Interviewer: The target is a Mur ligase C-terminal domain-containing protein from Bacteroidota, possibly a single domain of it.

Target sequence: MTHNADSTVYTDFAHAPSKVMATLAAIKEQNSGKHIIACLELHTYSSLSPNFLPQYKNTLNLADKAIVFYSKHASEIKRLETLKDHEIKSAFNRADLVVAKTKEDLETFFGFRLNNTIVVFMSSGNFDNLDIKKLSATIIN

Starting minibinder: SLQRELEAAVREFERFVRENPDEYASNVDAVFGLYALKLALRGEATEDTEEVAEAAERRSGGDPRLRRVRELVRARREEQLRAAA

In silico complex, binder last:
């Protein structure tokens, strides 16, 4: 966990639907009045499967902004069919969900100092080698 | 051209956001607006990209810089649709 007076970055290995929801609930309870950005990587065979994906319904609703990282690289390595953005957004039941495809997209969100903000990175992977430690330092600067 | 406008807008807005972190009560909306603008620059704007830009402007209380972002994203989107027709 990395933080300053205004912003905090959490990293969590939790990526299963119930764990994602529980993590956000706990963070929101501890950080009343802060803007919460949830960033979840879809990385495992389960989370990349159309049959499993609907279990994520409403799991991100406690976040003020929700980003799902879905790299074609991950699905191609696992030999899974590519999910479309609308399928992902529908599964989470969240119209304003951003589906980010590259670590450069994530660097746009997190390459700045953020005010009064909680960022929660949730993954069993590493967001295609995203340097979360460096981004965390930038966010809380 | 629109491409040159987008290139300049990305450079200018990204610098503004980096240099003025306290301009907004929460600068998350500015960052999401910048994301939408970068997608537009790359020719990757979709209907969802327009929604991101519009929401950023609205949640910022109608900030003029984010209004410019939405306008440029919409302009690129219209160009993309005409090229696809």
């Amino acid at each position: 966990m990395t933080h300053n007076a205004d912003s905090t970055v959490y990293t969590d290995f939790a990526h299963a639907p119930s764990k994602v929801m529980a993590t956000l609930a706990a963070i929101k309870e501890q950080n009343s009045g802060k803007h919460i950005i949830a960033c979840l990587e879809l990385h495992t065979y389960s989370s990349l499967s159309p049959n499993f994906l609907p279990q994520y319904k409403n799991t991100l609703n406690l976040a003020d902004k929700a980003i799902v990282f879905y790299s074609k690289h991950a699905s191609e390595i696992k030999r899974l069919e590519t999910l479309k953005d609308h399928e992902i957004k529908s599964a989470f039941n969240r119209a304003d969900l951003v589906v980010a495809k590259t670590k450069e997209d994530l660097e746009t969100f997190f390459g700045f100092r953020l005010n009064n903000t909680i960022v929660v990175f949730m993954s069993s992977g590493n967001f295609d080698n995203l340097d979360i430690k460096k981004l965390s330092a930038t966010i809380i600067n | 051209s629109l491409q040159r406008e987008l290139e300049a807008a990305v450079r200018e807005f990204e610098r503004f956001v980096r240099e003025n972190p306290d301009e907004y009560a929460s600068n998350v909306d500015a960052v999401f607006g910048l994301y939408a603008l970068k997608l537009a620059l790359r020719g990757e704007a979709t209907e969802d990209t327009e929604e991101v830009a519009e929401a950023a402007e609205r949640r910022s209380g109608g900030d003029p810089r984010l209004r410019r972002v939405r306008e440029l994203v919409r302009a690129r989107r219209e160009e993309q649709l005409r090229a696809a027709a």

Designer: All structures and effects here are predictions, and none rests on a binding measurement.

Interviewer: What happens with glutamate in place of Asp48, in the binder's third helix?

Designer: It comes out behind the starting design, our reference, in the prediction. Aspartate forms a salt bridge with the target's Lys89, despite lying near the target's negative Asp85. Glutamate still touches Lys89 but loses the bridge, so the longer side chain may position its charge less well.

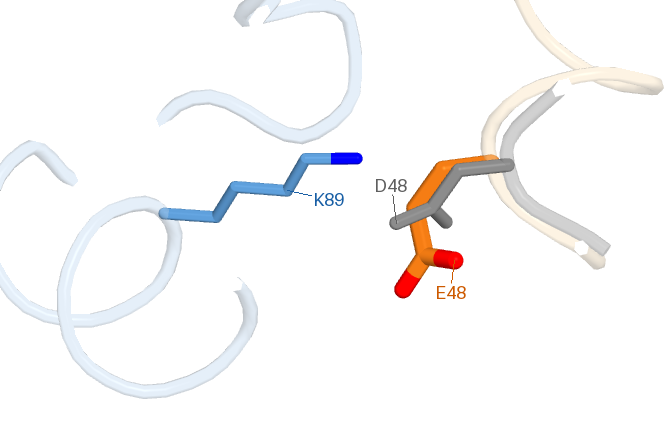
Glutamate in place of Asp48 beside Lys89, with the old side chain gray, the new one orange and target residues blue. Each close-up shows one of several predicted models, with close polar atoms joined by dashes; the description keeps to bonds found in a majority of the models.

Interviewer: And asparagine in place of Arg42, in the binder's second helix?

Designer: The modelled interaction gets weaker. Arginine pairs with the target's Asp105, while asparagine, shorter and neutral, makes no lasting contact. The binder's Leu34 and Lys38 also stop resting against the target's Thr108, suggesting that the salt bridge steadies this stretch of helix.

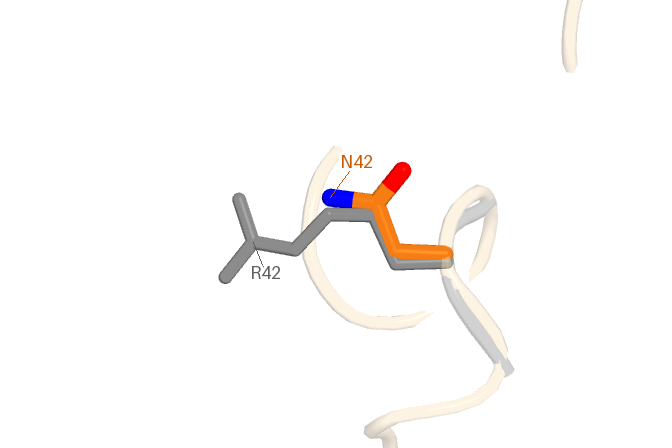
Asparagine in place of Arg42, with the old binder overlaid on the new pose and no target residue near enough to draw.

Interviewer: What about methionine in place of Tyr35, in the same helix?

Designer: That design is predicted to bind far worse. Tyrosine lies against the target's Val98, Asp105 and Phe109. Methionine keeps the hydrophobic partners but loses Asp105, and the salt bridge from the binder's Arg42 goes too. A thin, flexible chain seems a poor substitute for the broad ring.

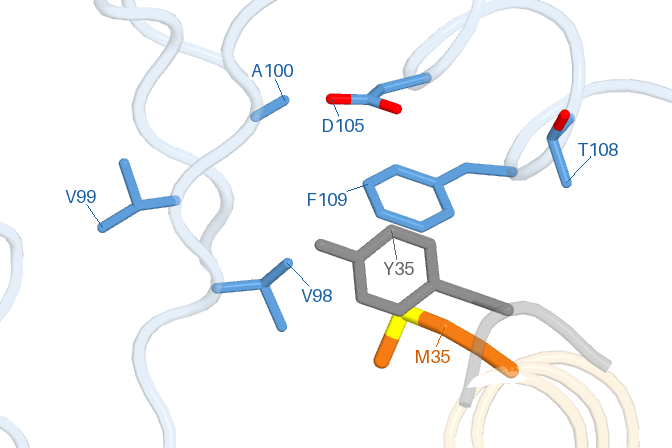
Methionine in place of Tyr35, with target residues including Val98, Asp105 and Phe109.

Interviewer: How does glutamate in place of Phe32 fare?

Designer: It falls far behind in the prediction. In the second helix, phenylalanine fits among the target's Lys65, Ile67, Val98 and Phe109. Glutamate gains a salt bridge to Lys65 but gives up Ile67 and Val98. The charge pair apparently cannot repay the loss of hydrophobic contact.

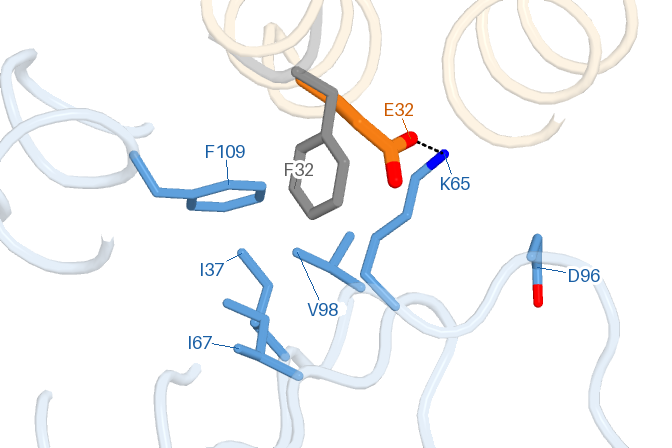
Glutamate in place of Phe32, with the target's Lys65, Ile67, Val98 and Phe109 among the residues shown.

Interviewer: In the binder's first helix, what does isoleucine in place of Arg18 do?

Designer: The modelled interaction becomes much weaker. Both side chains touch the target's Phe112, so that contact does not explain it. Elsewhere, the binder's Leu34 and Lys38 slip from the target's Thr108. A short, branched residue may seat the binder differently than a long, charged one.

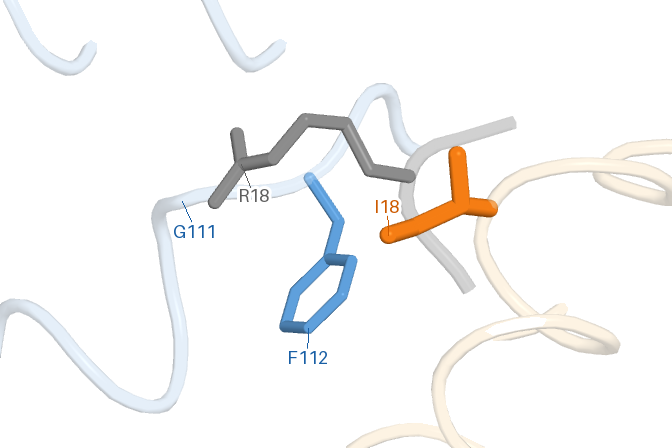
Isoleucine in place of Arg18, near the target's Gly111 and Phe112.

Interviewer: What comes of glutamate in place of Leu34?

Designer: It is predicted to bind far worse, and its placement is too uncertain to describe new contacts. Leucine, in the second helix, sits against the target's Thr108 and Phe112. Burying a carboxylate beside that ring would probably be costly.

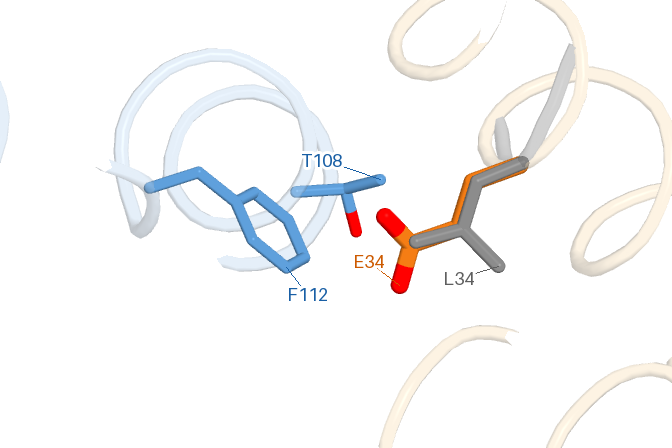
Glutamate in place of Leu34, overlaid on the earlier design's pose beside the target's Thr108 and Phe112.

Interviewer: And leucine in place of Phe32?

Designer: This design lands far behind the reference in the prediction. Like glutamate, leucine keeps the target's Lys65 and Phe109 but misses Ile67 and Val98. Hydrophobicity alone seems insufficient, and the site probably needs the ring's size and flat shape.

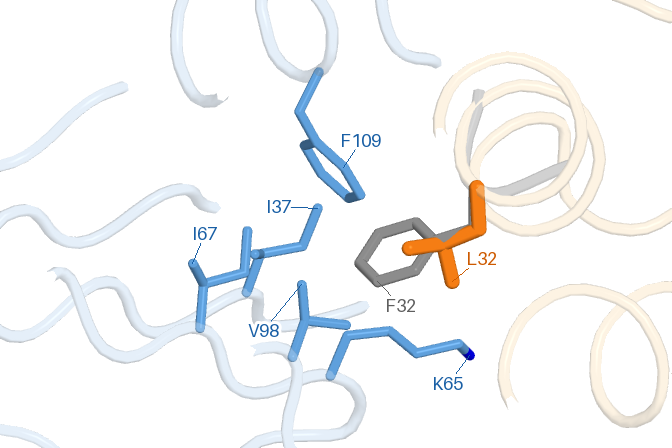
Leucine in place of Phe32, among the target's Ile37, Lys65, Ile67, Val98 and Phe109.

Interviewer: What about tyrosine in place of Lys38, further along the second helix?

Designer: Predicted binding is much worse. Lysine both leans against the target's Thr108 and hydrogen-bonds to it. Tyrosine keeps the touch without the bond, and the binder's Tyr35 loses the target's Asp105. The rigid ring may disturb its neighbours where a flexible chain fits.

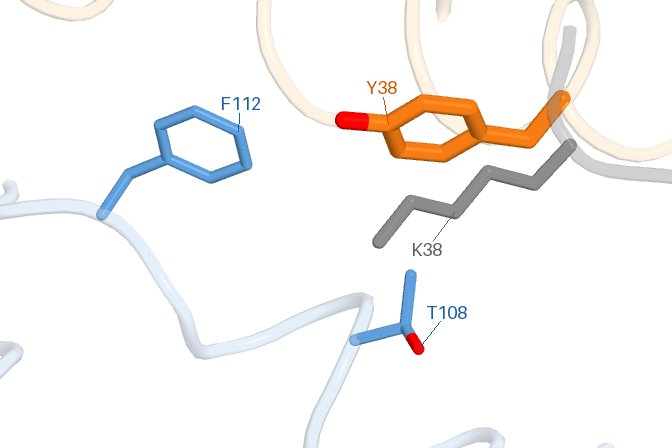
Tyrosine in place of Lys38, with the target's Thr108 and Phe112.

Interviewer: How about leucine in place of Val17, in the first helix?

Designer: It comes out ahead in the prediction and becomes the reference. Both residues contact the target's Phe112, and no new partner appears. Leucine may cover the ring more snugly, and it generally suits helices better than valine, though the contacts cannot settle the cause.

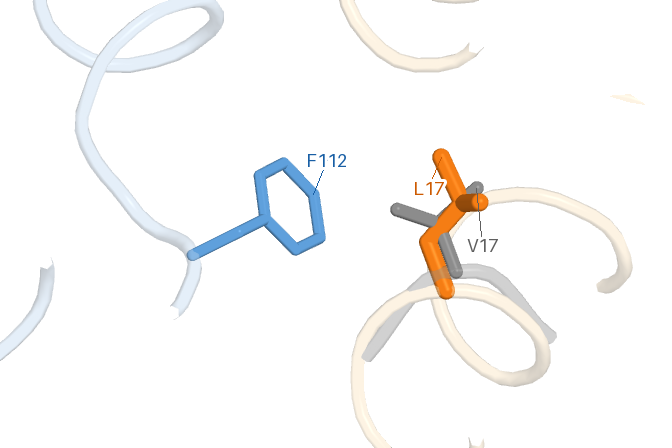
Leucine in place of Val17, beside the target's Phe112.

Interviewer: What does glutamate in place of Val28 do?

Designer: The modelled interaction is about unchanged, so valine stays. Early in the second helix, it touches the target's His35, Ile37, Lys65 and Thr117. Glutamate loses Thr117, keeps the others and hydrogen-bonds to His35. These partly polar surroundings seem to accept either chemistry.

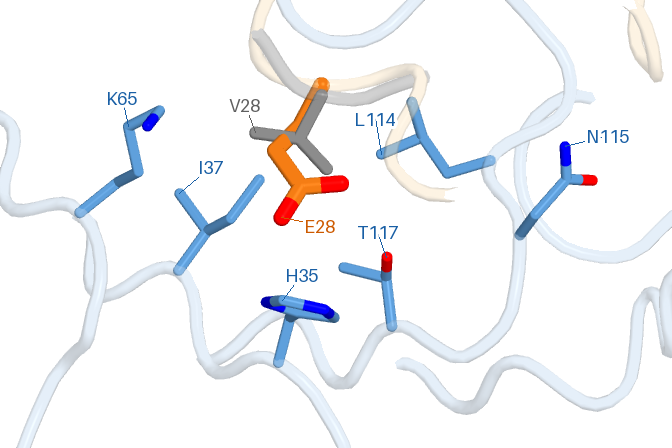
Glutamate in place of Val28, with target residues including His35, Ile37, Lys65 and Thr117.

Interviewer: And tryptophan in place of Tyr35?

Designer: This is predicted to bind better, and it joins Leu17 in the new reference. Tryptophan retains tyrosine's contacts with the target's Val98, Asp105 and Phe109 and adds a hydrogen bond to Asp105. Its indole offers a broad face and an NH donor, which plausibly suits a hydrophobic patch bordered by an acid.

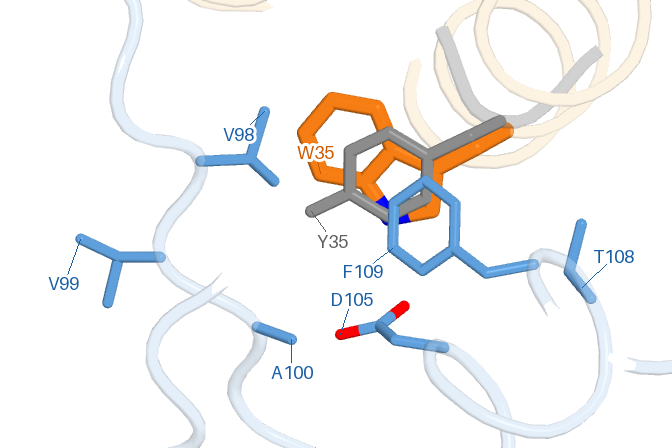
Tryptophan in place of Tyr35, with target residues including Val98, Asp105 and Phe109.

Interviewer: What happens with asparagine in place of Trp35?

Designer: The modelled interaction weakens sharply. Asparagine touches only the target's Phe109, losing Val98 and Asp105, and the binder's Arg42 loses its salt bridge. Asparagine can donate hydrogen bonds, but it appears too small to span this site.

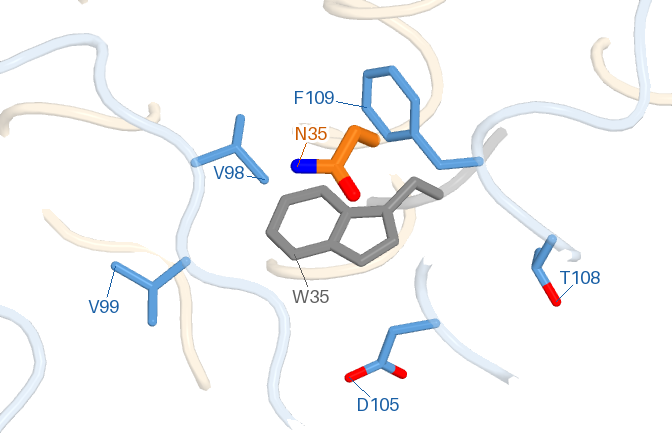
Asparagine in place of Trp35, near the target's Val98, Val99, Asp105, Thr108 and Phe109.

Interviewer: How does leucine in place of Glu50, in the third helix, compare?

Designer: It comes out level in the prediction and is not kept. Neither residue engages the target consistently, so the added hydrophobic surface presumably has nothing there to cover.

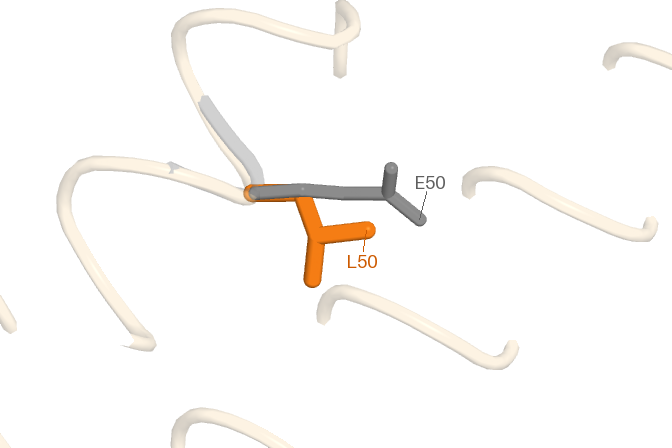
Leucine in place of Glu50, with no target residue close enough to show.

Interviewer: And lysine in place of Arg18?

Designer: It is predicted to bind about as well, and arginine remains. Lysine preserves the contact with the target's Phe112. Set beside the isoleucine result, this suggests that length, positive charge or both matter here, rather than arginine specifically.

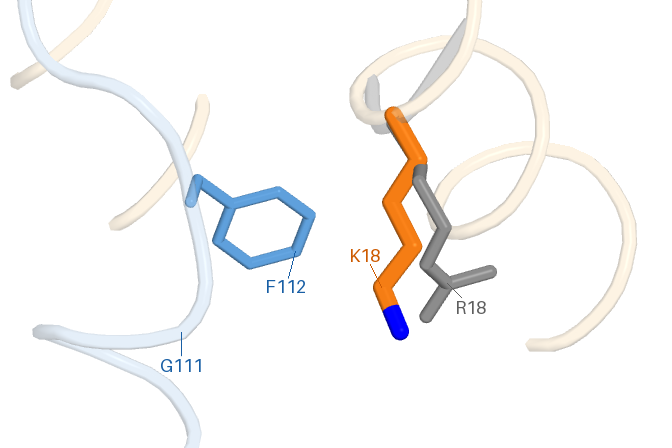
Lysine in place of Arg18, next to the target's Gly111 and Phe112.

Interviewer: What about valine in place of Arg59, in the third helix?

Designer: The prediction shows no real difference, so the reference stands. Arginine sits near the target's Lys65, another positive charge. Valine removes that pairing and makes no persistent contact of its own. Any repulsion was probably minor.

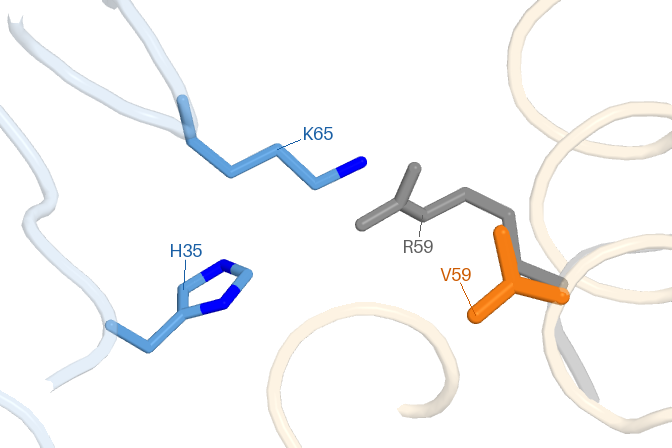
Valine in place of Arg59, with the target's His35 and Lys65.

Interviewer: What does tryptophan in place of Leu17 bring?

Designer: That design drops far behind in the prediction. Tryptophan still touches the target's Phe112, but the binder's Pro21 loses its backbone hydrogen bond to the target's Asn115. With leucine favored over both valine and tryptophan, the space seems to have a size limit, beyond which the neighbouring loop shifts.

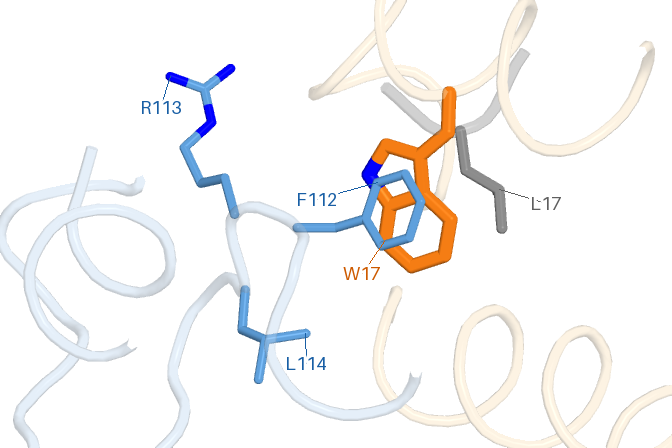
Tryptophan in place of Leu17, beside the target's Phe112, Arg113 and Leu114.

Interviewer: And phenylalanine in place of Trp35?

Designer: It is predicted to bind much worse. Phenylalanine keeps the target's Val98, Asp105 and Phe109 and even reaches Thr108, but it cannot hydrogen-bond to Asp105. Together with the other mutations here, that points to a need for both aromatic bulk and a polar group.

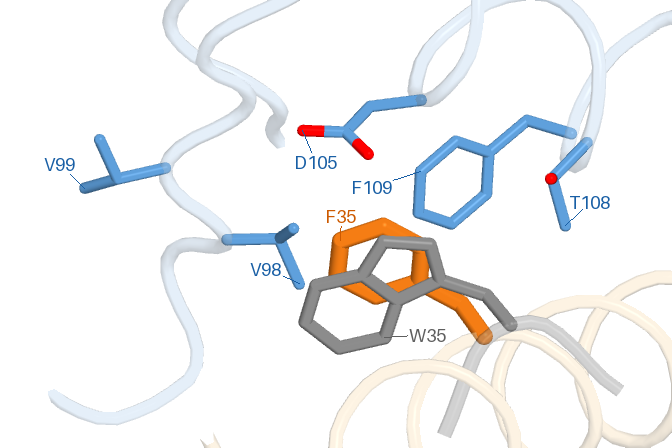
Phenylalanine in place of Trp35, among the target's Val98, Val99, Asp105, Thr108 and Phe109.

Interviewer: How does methionine in place of Leu34 do?

Designer: The modelled interaction holds roughly steady, and leucine is retained. Methionine keeps the target's Phe112 but loses Thr108, as does the hydrogen bond from the binder's Lys38. The binder's Asn27 gains a backbone bond to the target's Asn115. Given the glutamate result, covering Phe112 with something nonpolar looks like the main requirement.

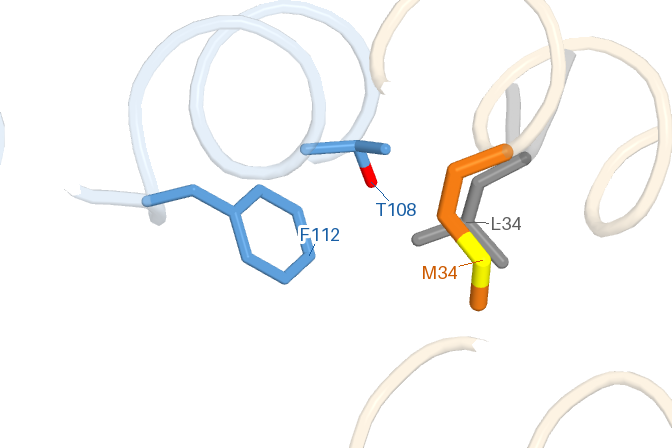
Methionine in place of Leu34, by the target's Thr108 and Phe112.

Interviewer: And tryptophan in place of Asp22, in the loop after the first helix?

Designer: It comes out about even in the prediction and is not adopted. Aspartate's salt bridge to the target's Arg113 gives way to tryptophan lying against the target's His3, Ala5, Arg113 and Asn115. The wider contact may simply offset the lost charge pair.

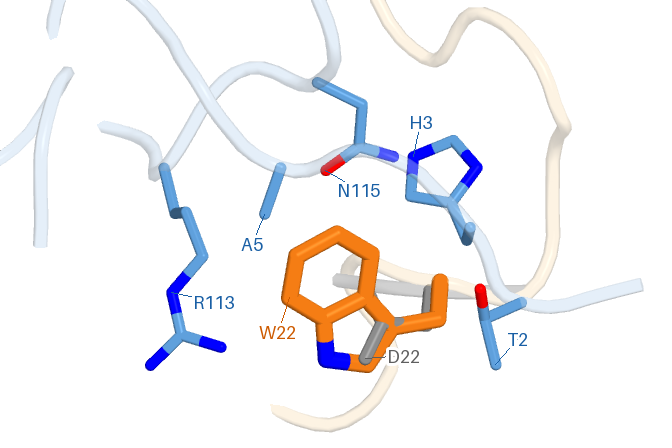
Tryptophan in place of Asp22, with the target's Thr2, His3, Ala5, Arg113 and Asn115.

Interviewer: Which design is best overall?

Designer: The one with leucine in place of Val17 and tryptophan in place of Tyr35. It is predicted to bind better than the start, and its interface is modelled with confidence.

Final sequence: SLQRELEAAVREFERFLRENPDEYASNVDAVFGLWALKLALRGEATEDTEEVAEAAERRSGGDPRLRRVRELVRARREEQLRAAA

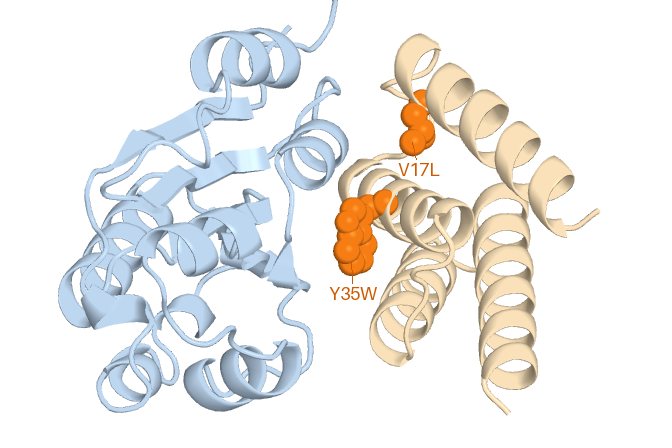
The final complex, with the target pale blue, the binder pale orange and the side chains that differ from the start as orange spheres.

Interviewer: So what does this target want from a binder?

Designer: The predictions favor closely fitted hydrophobic side chains with polar contacts around them. The binder's Phe32 and Trp35 cover the target's Val98 and Phe109, with Trp35 also bonding to Asp105. Around the target's Phe112, they favor leucine at binder position 17, leucine or methionine at 34, and arginine or lysine at 18. The binder's Lys38, Arg42 and Asp48 are worth keeping for their links to the target's Thr108, Asp105 and Lys89.

Binder positions 22, 28, 50 and 59 tolerate the mutations tried, without predicted gain. The predictions argue against smaller side chains at 32, acids at 32 or 34, isoleucine at 18, a bulky ring at 17 or 38, and giving up either the size or the hydrogen-bond donor at 35.